# A nanobody against a response regulatory domain

The target is a response regulatory domain-containing protein from the Rhizobium/Agrobacterium group.

Target sequence: MDIDVQKDRTIVAIAADDAMLRSLAFALGVEGFHVLGCASWRAARPLIAGSVCVIVDVDICRKDADARRSLEDSANRIIVLTDGMPSPEAARNHRLVAKPLEGSDILAEVDRFRRALGTNT

Starting nanobody, numbered sequentially along the chain: EVQLVESGGGVVQPGGSLRLSCVASRIDYSIGSAAWYRQTPGNQRDWLATITFGGSTNYADSVKGRFTVSRDNAKNTVYLQMNSLRPEDTALYYCRDYLYDYWGQGTLVTVSS

Backbone model:
Amino acid sequence: MDIDVQKDRTIVAIAADDAMLRSLAFALGVEGFHVLGCASWRAARPLIAGSVCVIVDVDICRKDADARRSLEDSANRIIVLTDGMPSPEAARNHRLVAKPLEGSDILAEVDRFRRALGTNT
Amino acid sequence: EVQLVESGGGVVQPGGSLRLSCVASRIDYSIGSAAWYRQTPGNQRDWLATITFGGSTNYADSVKGRFTVSRDNAKNTVYLQMNSLRPEDTALYYCRDYLYDYWGQGTLVTVSS
């Protein structure tokens, strides 16, 4: 499996909406993250292991059964961007951030995963 | 269907330079975040460099300081400038677009005296 970039600074972002991918890349790029934008779960899947976390638009999860299965595995380190109020019960193995995005909300969840990696590296 | 097309490979002496280019086969497709890989005959593809569509770059230690990835969005083209080439850089070089996980067919670089 490819390890493309420095793991503790790499984020995989998955959305069909190019404007959303660009917004995430710029917002997180200001904080020093290297955001790899993907339009589908299939394109993103080989990149997950080399990333600090995955940010996925809920629309991808609605359309892709592999994405939905992957939400149940906390090893995948997934943040789902939701259209409405998050349900705490739905977030057992992944994190939720509601749209429209505020930069501090997404950064807080990214930093949670980076700290979990032991990121004094 | 989109294909990436690499060009610019060839034969060069040690210490020489080459610039590789990567374009999409369809004019209506804009390359997203992209990367360069290489493959030698013993055979996994090795990651070399990544450029985000915002222009941020990262490099494998083996090529840092010698290779530069860049992009020209007006031409929808991604480049790899390879300097101070060594015989161990001999490989088939691939461009990859992360947006839909498209790859090219590769361009051969041979570094020999």

Every structure and change in binding here is a computer prediction, not a measurement.

## L99→Y and Y100→N

Our first candidate carries L99→Y and Y100→N in CDR3, and it is expected to be a weaker binder than the start. The original L99 lies against target C38 and A39, sharing a backbone hydrogen bond with A39, which the nanobody's Y100 also touches. The candidate cannot be placed reliably on the target, so we keep the starting design.

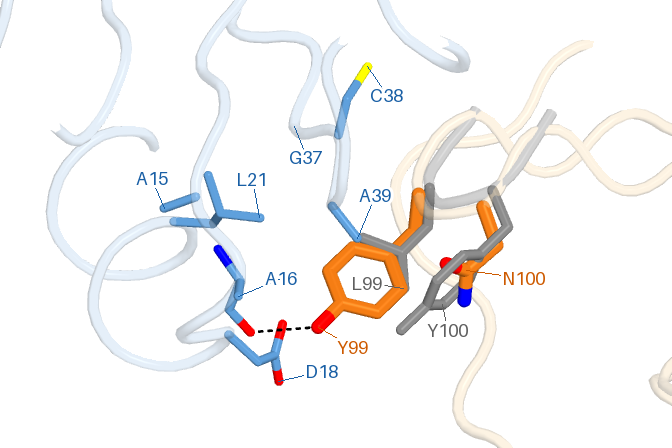
L99→Y and Y100→N near target C38 and A39, with old side chains gray, new ones orange and target residues blue. Here and below, any dashes link polar atoms that lie close in one sampled model; the text counts only contacts that most of the models share.

## S56→L, L99→M and Y100→I

Combining S56→L in CDR2 with L99→M and Y100→I also gives a weaker expected binder. S56 only grazes target H34, while the other two cover target A39. All three replacements are hydrophobic, but that alone evidently does not suffice, and the docking becomes uncertain.

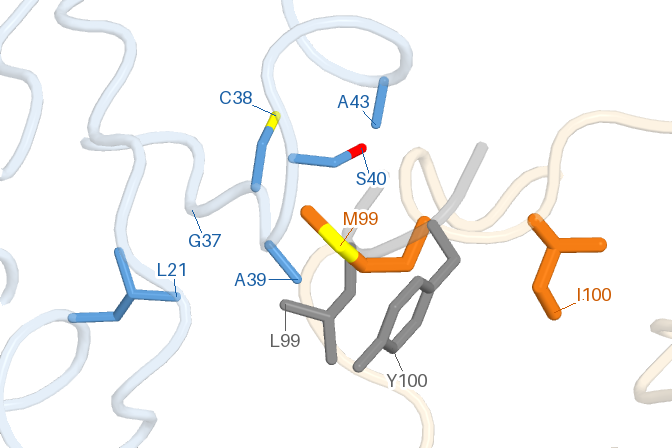
L99→M and Y100→I, overlaid on the earlier pose near target C38 and A39.

## R96→Y and Y98→V

With R96→Y and Y98→V in CDR3, we again expect a weaker binder. R96 brushes target D2, P46 and L47, and Y98 rests on target L36 and L47. Valine may be too short to cover those leucines, though no dependable pose emerges and either mutation could be responsible.

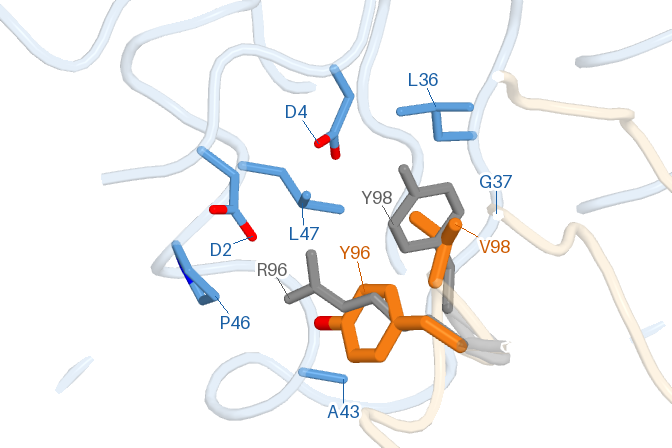
R96→Y and Y98→V, overlaid on the earlier pose near target L36, P46 and L47.

## S56→E, Y98→K and L99→H

The candidate with S56→E, Y98→K and L99→H is expected to be a weaker binder too. It adds a charge near target H34 and puts polar groups where Y98 and L99 meet target L36, L47 and C38. That largely nonpolar patch may suit them poorly, but their new positions are unresolved.

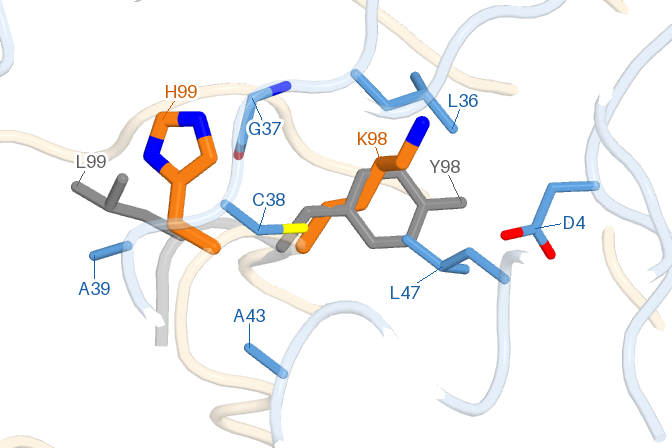
Y98→K and L99→H, overlaid on the earlier pose near target L36, C38 and L47.

## T50→L, L99→F and Y100→F

Now take T50→L in CDR2, with L99→F and Y100→F. The prediction is a weaker binder. T50 touches target H34, and its replacement is larger, as is the ring at 99 beside target C38. Crowding is possible, although we have no trustworthy pose to check.

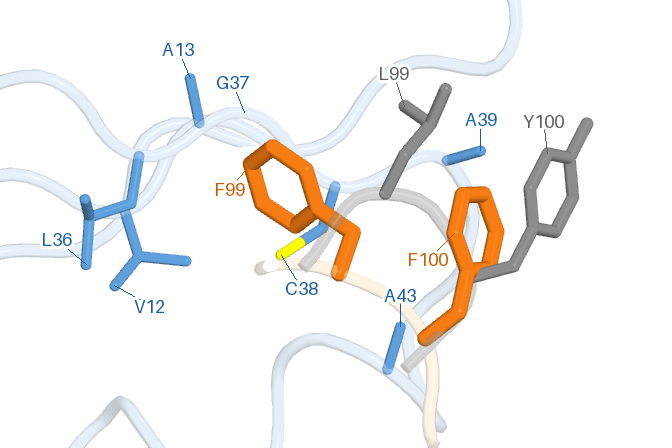
L99→F and Y100→F, overlaid on the earlier pose near target C38 and A39.

## T52→Y, Y98→L and Y100→V

Together, T52→Y, Y98→L and Y100→V make a weaker expected binder. CDR2 gains a ring where T52 meets target H34, while CDR3 loses the rings that cover target L36, L47 and A39. The complex is too uncertain to separate these effects, and the start remains the best design so far.

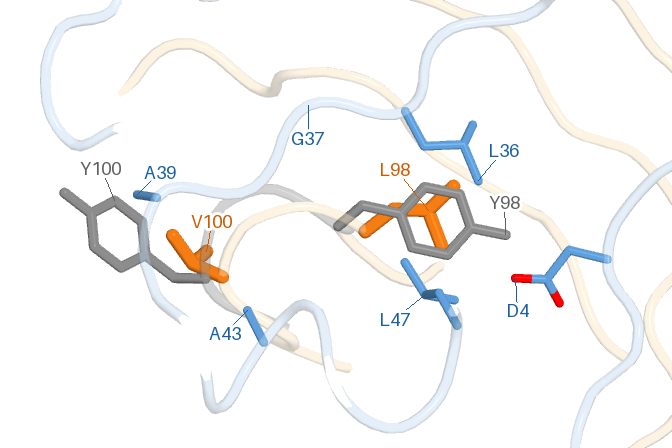
Y98→L and Y100→V, overlaid on the earlier pose near target L36, A39 and L47.

## N58→I

The single CDR2 mutation N58→I is expected to give a stronger binder. Asparagine only skims target Q6 and H34, whereas isoleucine settles against H34, even as the nanobody's T50 loses that contact. A branched nonpolar side chain probably covers the histidine ring better. We carry I58 forward.

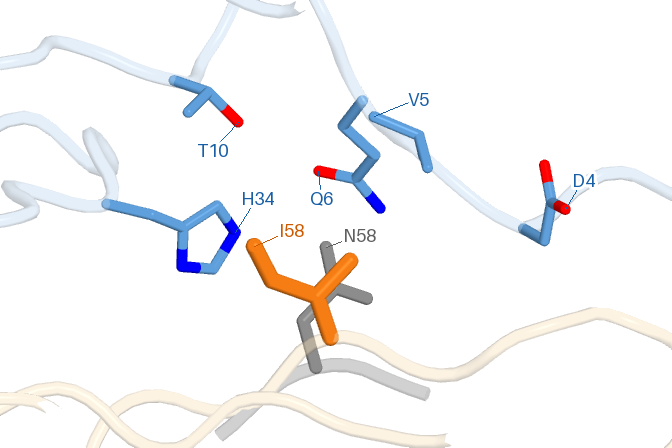
N58→I near target Q6 and H34.

## D101→S

Making D101→S in CDR3, we expect a much weaker binder than the best design so far. Aspartate sits against target A43, and with serine the nanobody has no clear placement. That modest contact hardly explains such a large loss. Perhaps the charge helps near target R42, or supports the loop.

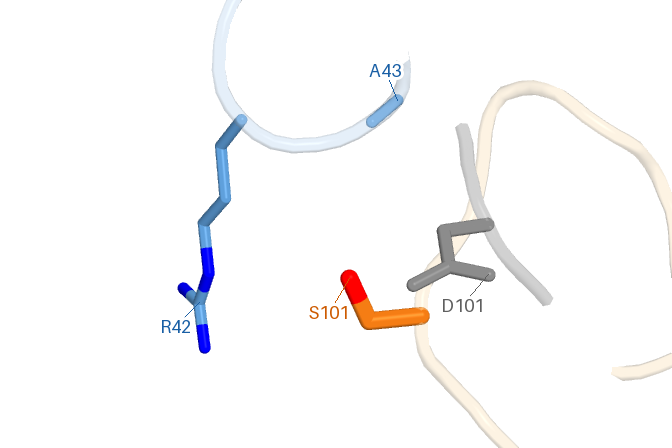
D101→S, overlaid on the earlier pose near target R42 and A43.

## T52→D

With T52→D in CDR2, the candidate is expected to be about as strong a binder as the best design so far. Threonine leans on target H34, while aspartate instead hydrogen-bonds to the backbone of target V35. The exchange appears to be even, and T52 stays.

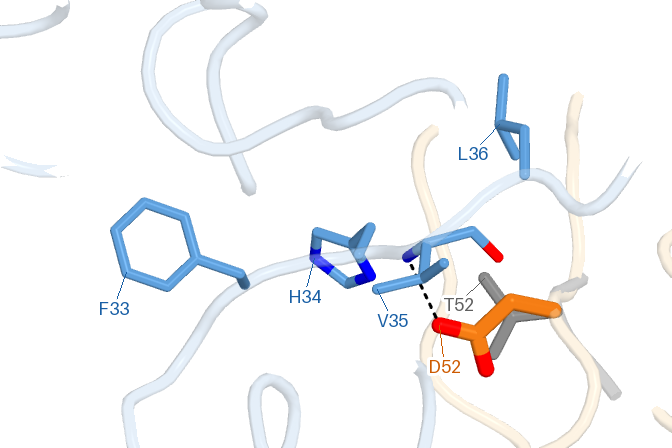
T52→D near target H34 and V35.

## L99→S

On its own, L99→S yields a much weaker expected binder, with no settled pose. Serine could in principle keep the backbone bond to target A39, but it lacks leucine's bulk against target C38 and A39. So the side chain itself seems to matter.

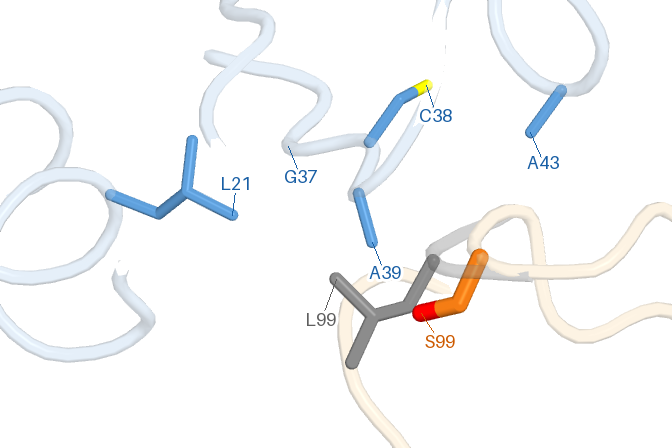
L99→S, overlaid on the earlier pose near target C38 and A39.

## S33→N, S56→D and L99→R

This candidate combines S33→N in CDR1 with S56→D and L99→R, and we expect a much weaker binder. In the best design so far, S33 hydrogen-bonds to the target's V35 backbone and touches its L36, while S56 hydrogen-bonds to target H34. Both serines change along with the leucine at target C38 and A39, and the uncertain docking cannot tell us which change hurts.

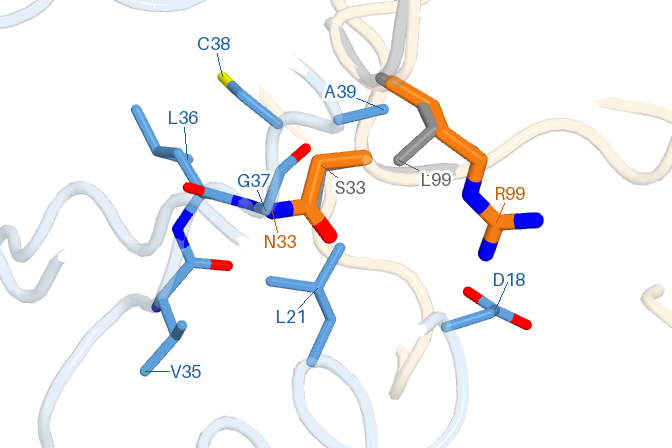
S33→N and L99→R, overlaid on the earlier pose near target V35, L36 and A39.

## L99→F

L99→F alone is expected to make a much weaker binder. The side chain stays hydrophobic, yet leucine's fit against target C38 and A39 gives way to an unreliable pose. A broad, rigid ring may be the wrong shape here, which would also fit the tyrosine and histidine candidates.

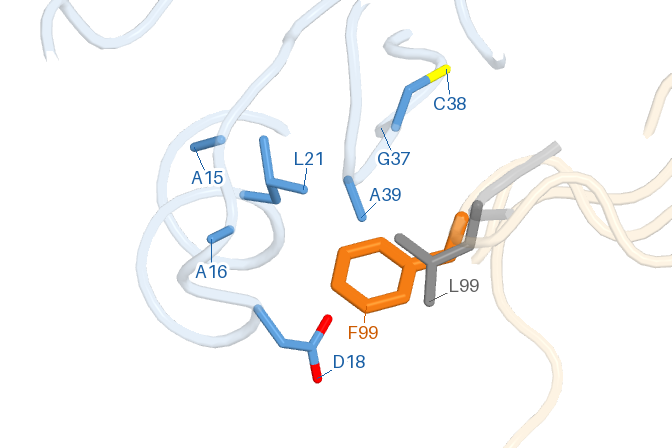
L99→F near target L21, C38 and A39.

## A34→G, T52→Y and L99→R

Next come A34→G in CDR1, T52→Y and L99→R, and this candidate is expected to be a stronger binder. R99 keeps the backbone bond and packing with target A39, and adds a salt bridge to target D18. Y52 spreads beyond target H34 to V5, T10, V35 and L36, hydrogen-bonding to T10 and the Q6 backbone. Nanobody position 34 makes no lasting contact before or after.

Elsewhere, nanobody S33 bonds to the target's G37 backbone, and F53 gains contact with target L21 and a backbone bond with V35, while I58 leaves target H34. Both Y52 and R99 appeared in weaker candidates, so their context seems to matter. We keep all three mutations without crediting any one.

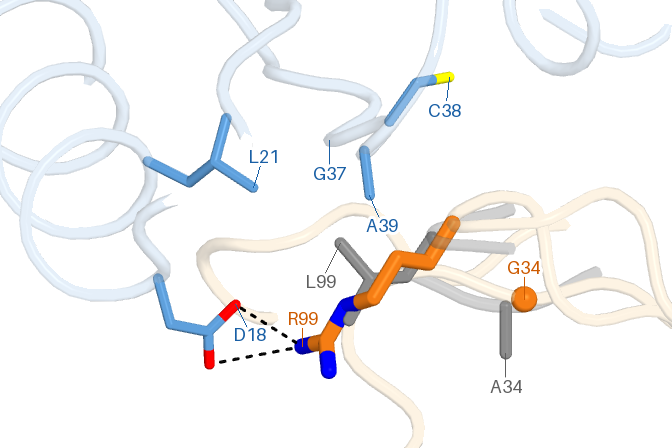
L99→R and A34→G, with target D18, C38 and A39.

## G32→F and Y52→D

Adding G32→F in CDR1 and Y52→D gives a stronger expected binder again. D52 gives up tyrosine's broad footprint, but touches target H34 and hydrogen-bonds to it. Like the glycine before it, F32 has no consistent target contact.

Nanobody I31 now meets target R22, and framework W47 shifts from target D4 to D2 and V5, while S33 lets go of target L36 and G37. Perhaps F32 reshapes CDR1, but these contacts do not clearly explain the gain. Both mutations join the best design so far.

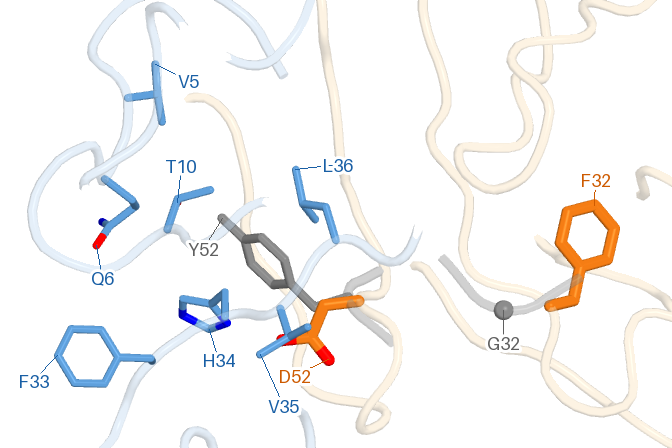
Y52→D and G32→F, with target T10, H34 and V35.

## Y29→M and Y100→Q

A much weaker binder is expected from Y29→M in CDR1 paired with Y100→Q. Y29 only brushes target D18, whereas Y100 covers target A39 and hydrogen-bonds through its backbone to target R42. Losing that second ring looks the likelier cause, but the pose is unreliable and neither mutation is isolated.

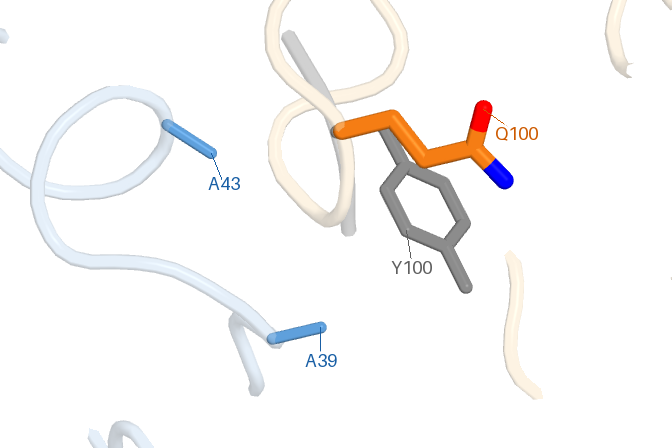
Y100→Q near target A39 and A43.

## Y29→G and S30→I

For Y29→G and S30→I in CDR1, we expect a weaker binder. Both positions lose their light contact with target D18, and I30 still only grazes target R22. Nanobody F32 now reaches target L21, R22 and G37, but I31 leaves R22, F53 leaves L21, and D52 loses its hydrogen bond to target H34. The rearrangement apparently costs more than it gains, so we keep neither mutation.

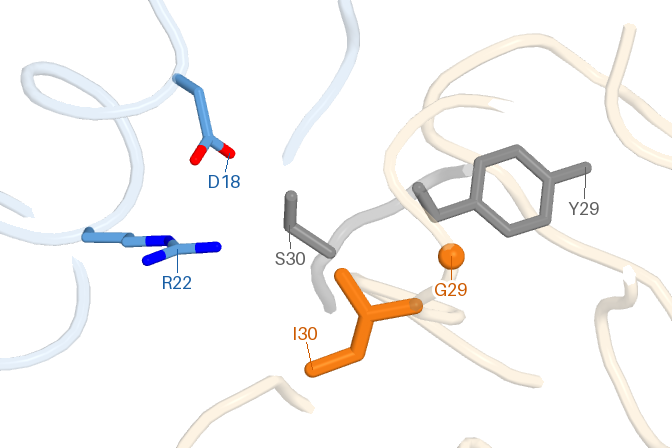
Y29→G and S30→I near target D18 and R22.

## D101→S alongside R99

We return to D101→S, now in the design carrying R99, and it is expected to be a much weaker binder. Serine only just reaches target A43, where aspartate sits snugly. The same large loss in two backgrounds suggests that aspartate's size or charge matters, though the contacts do not establish which.

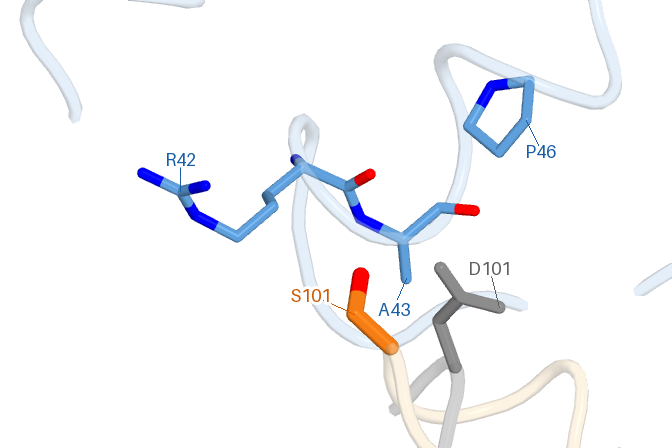
D101→S near target R42, A43 and P46.

## What this target wants

The best design overall carries G32→F, A34→G, T52→D, N58→I and L99→R. It is expected to be a much stronger binder than the start, with moderate confidence in the modelled interface.

Final nanobody: EVQLVESGGGVVQPGGSLRLSCVASRIDYSIFSGAWYRQTPGNQRDWLATIDFGGSTIYADSVKGRFTVSRDNAKNTVYLQMNSLRPEDTALYYCRDYRYDYWGQGTLVTVSS

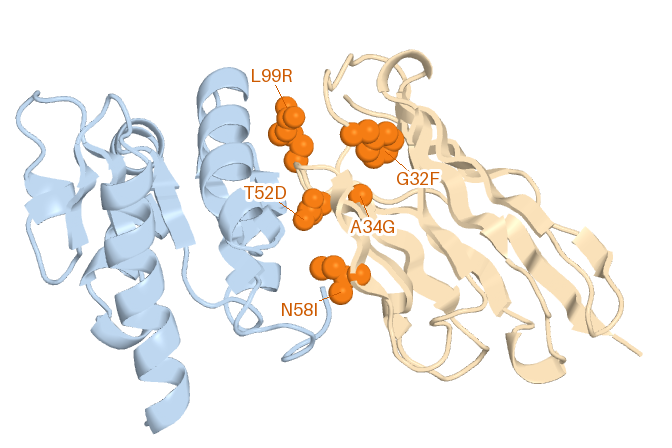
The final complex, with the target pale blue, the nanobody pale orange and the side chains that differ from the start as orange spheres.

The predictions favor a CDR3 anchored around target A39. Nanobody position 99 bonds to that backbone and seems to need a substantial side chain without a ring: leucine or, in a suitable background, arginine, which also reaches target D18. Beside it, they favor aromatic Y98 over target L36 and L47 and Y100 over A39, though neither is tested alone, and aspartate at 101 against target A43.

In CDR2, they favor nonpolar I58, which ends up against target Q6 and H34. Position 52 is more tolerant, with aspartate hydrogen-bonding to H34 in the final design. The aromatic F53 covers target L21, R22 and A25 and pairs with the V35 backbone, while nanobody I31 on target R22 and W47 on target D2 and V5 complete the interface.

The clearest things to avoid are serine or phenylalanine at 99 and serine at 101, each of which sharply weakens predicted binding on its own. Replacing the CDR3 tyrosines or changing positions 29 and 30 is also disfavored, though only in combinations.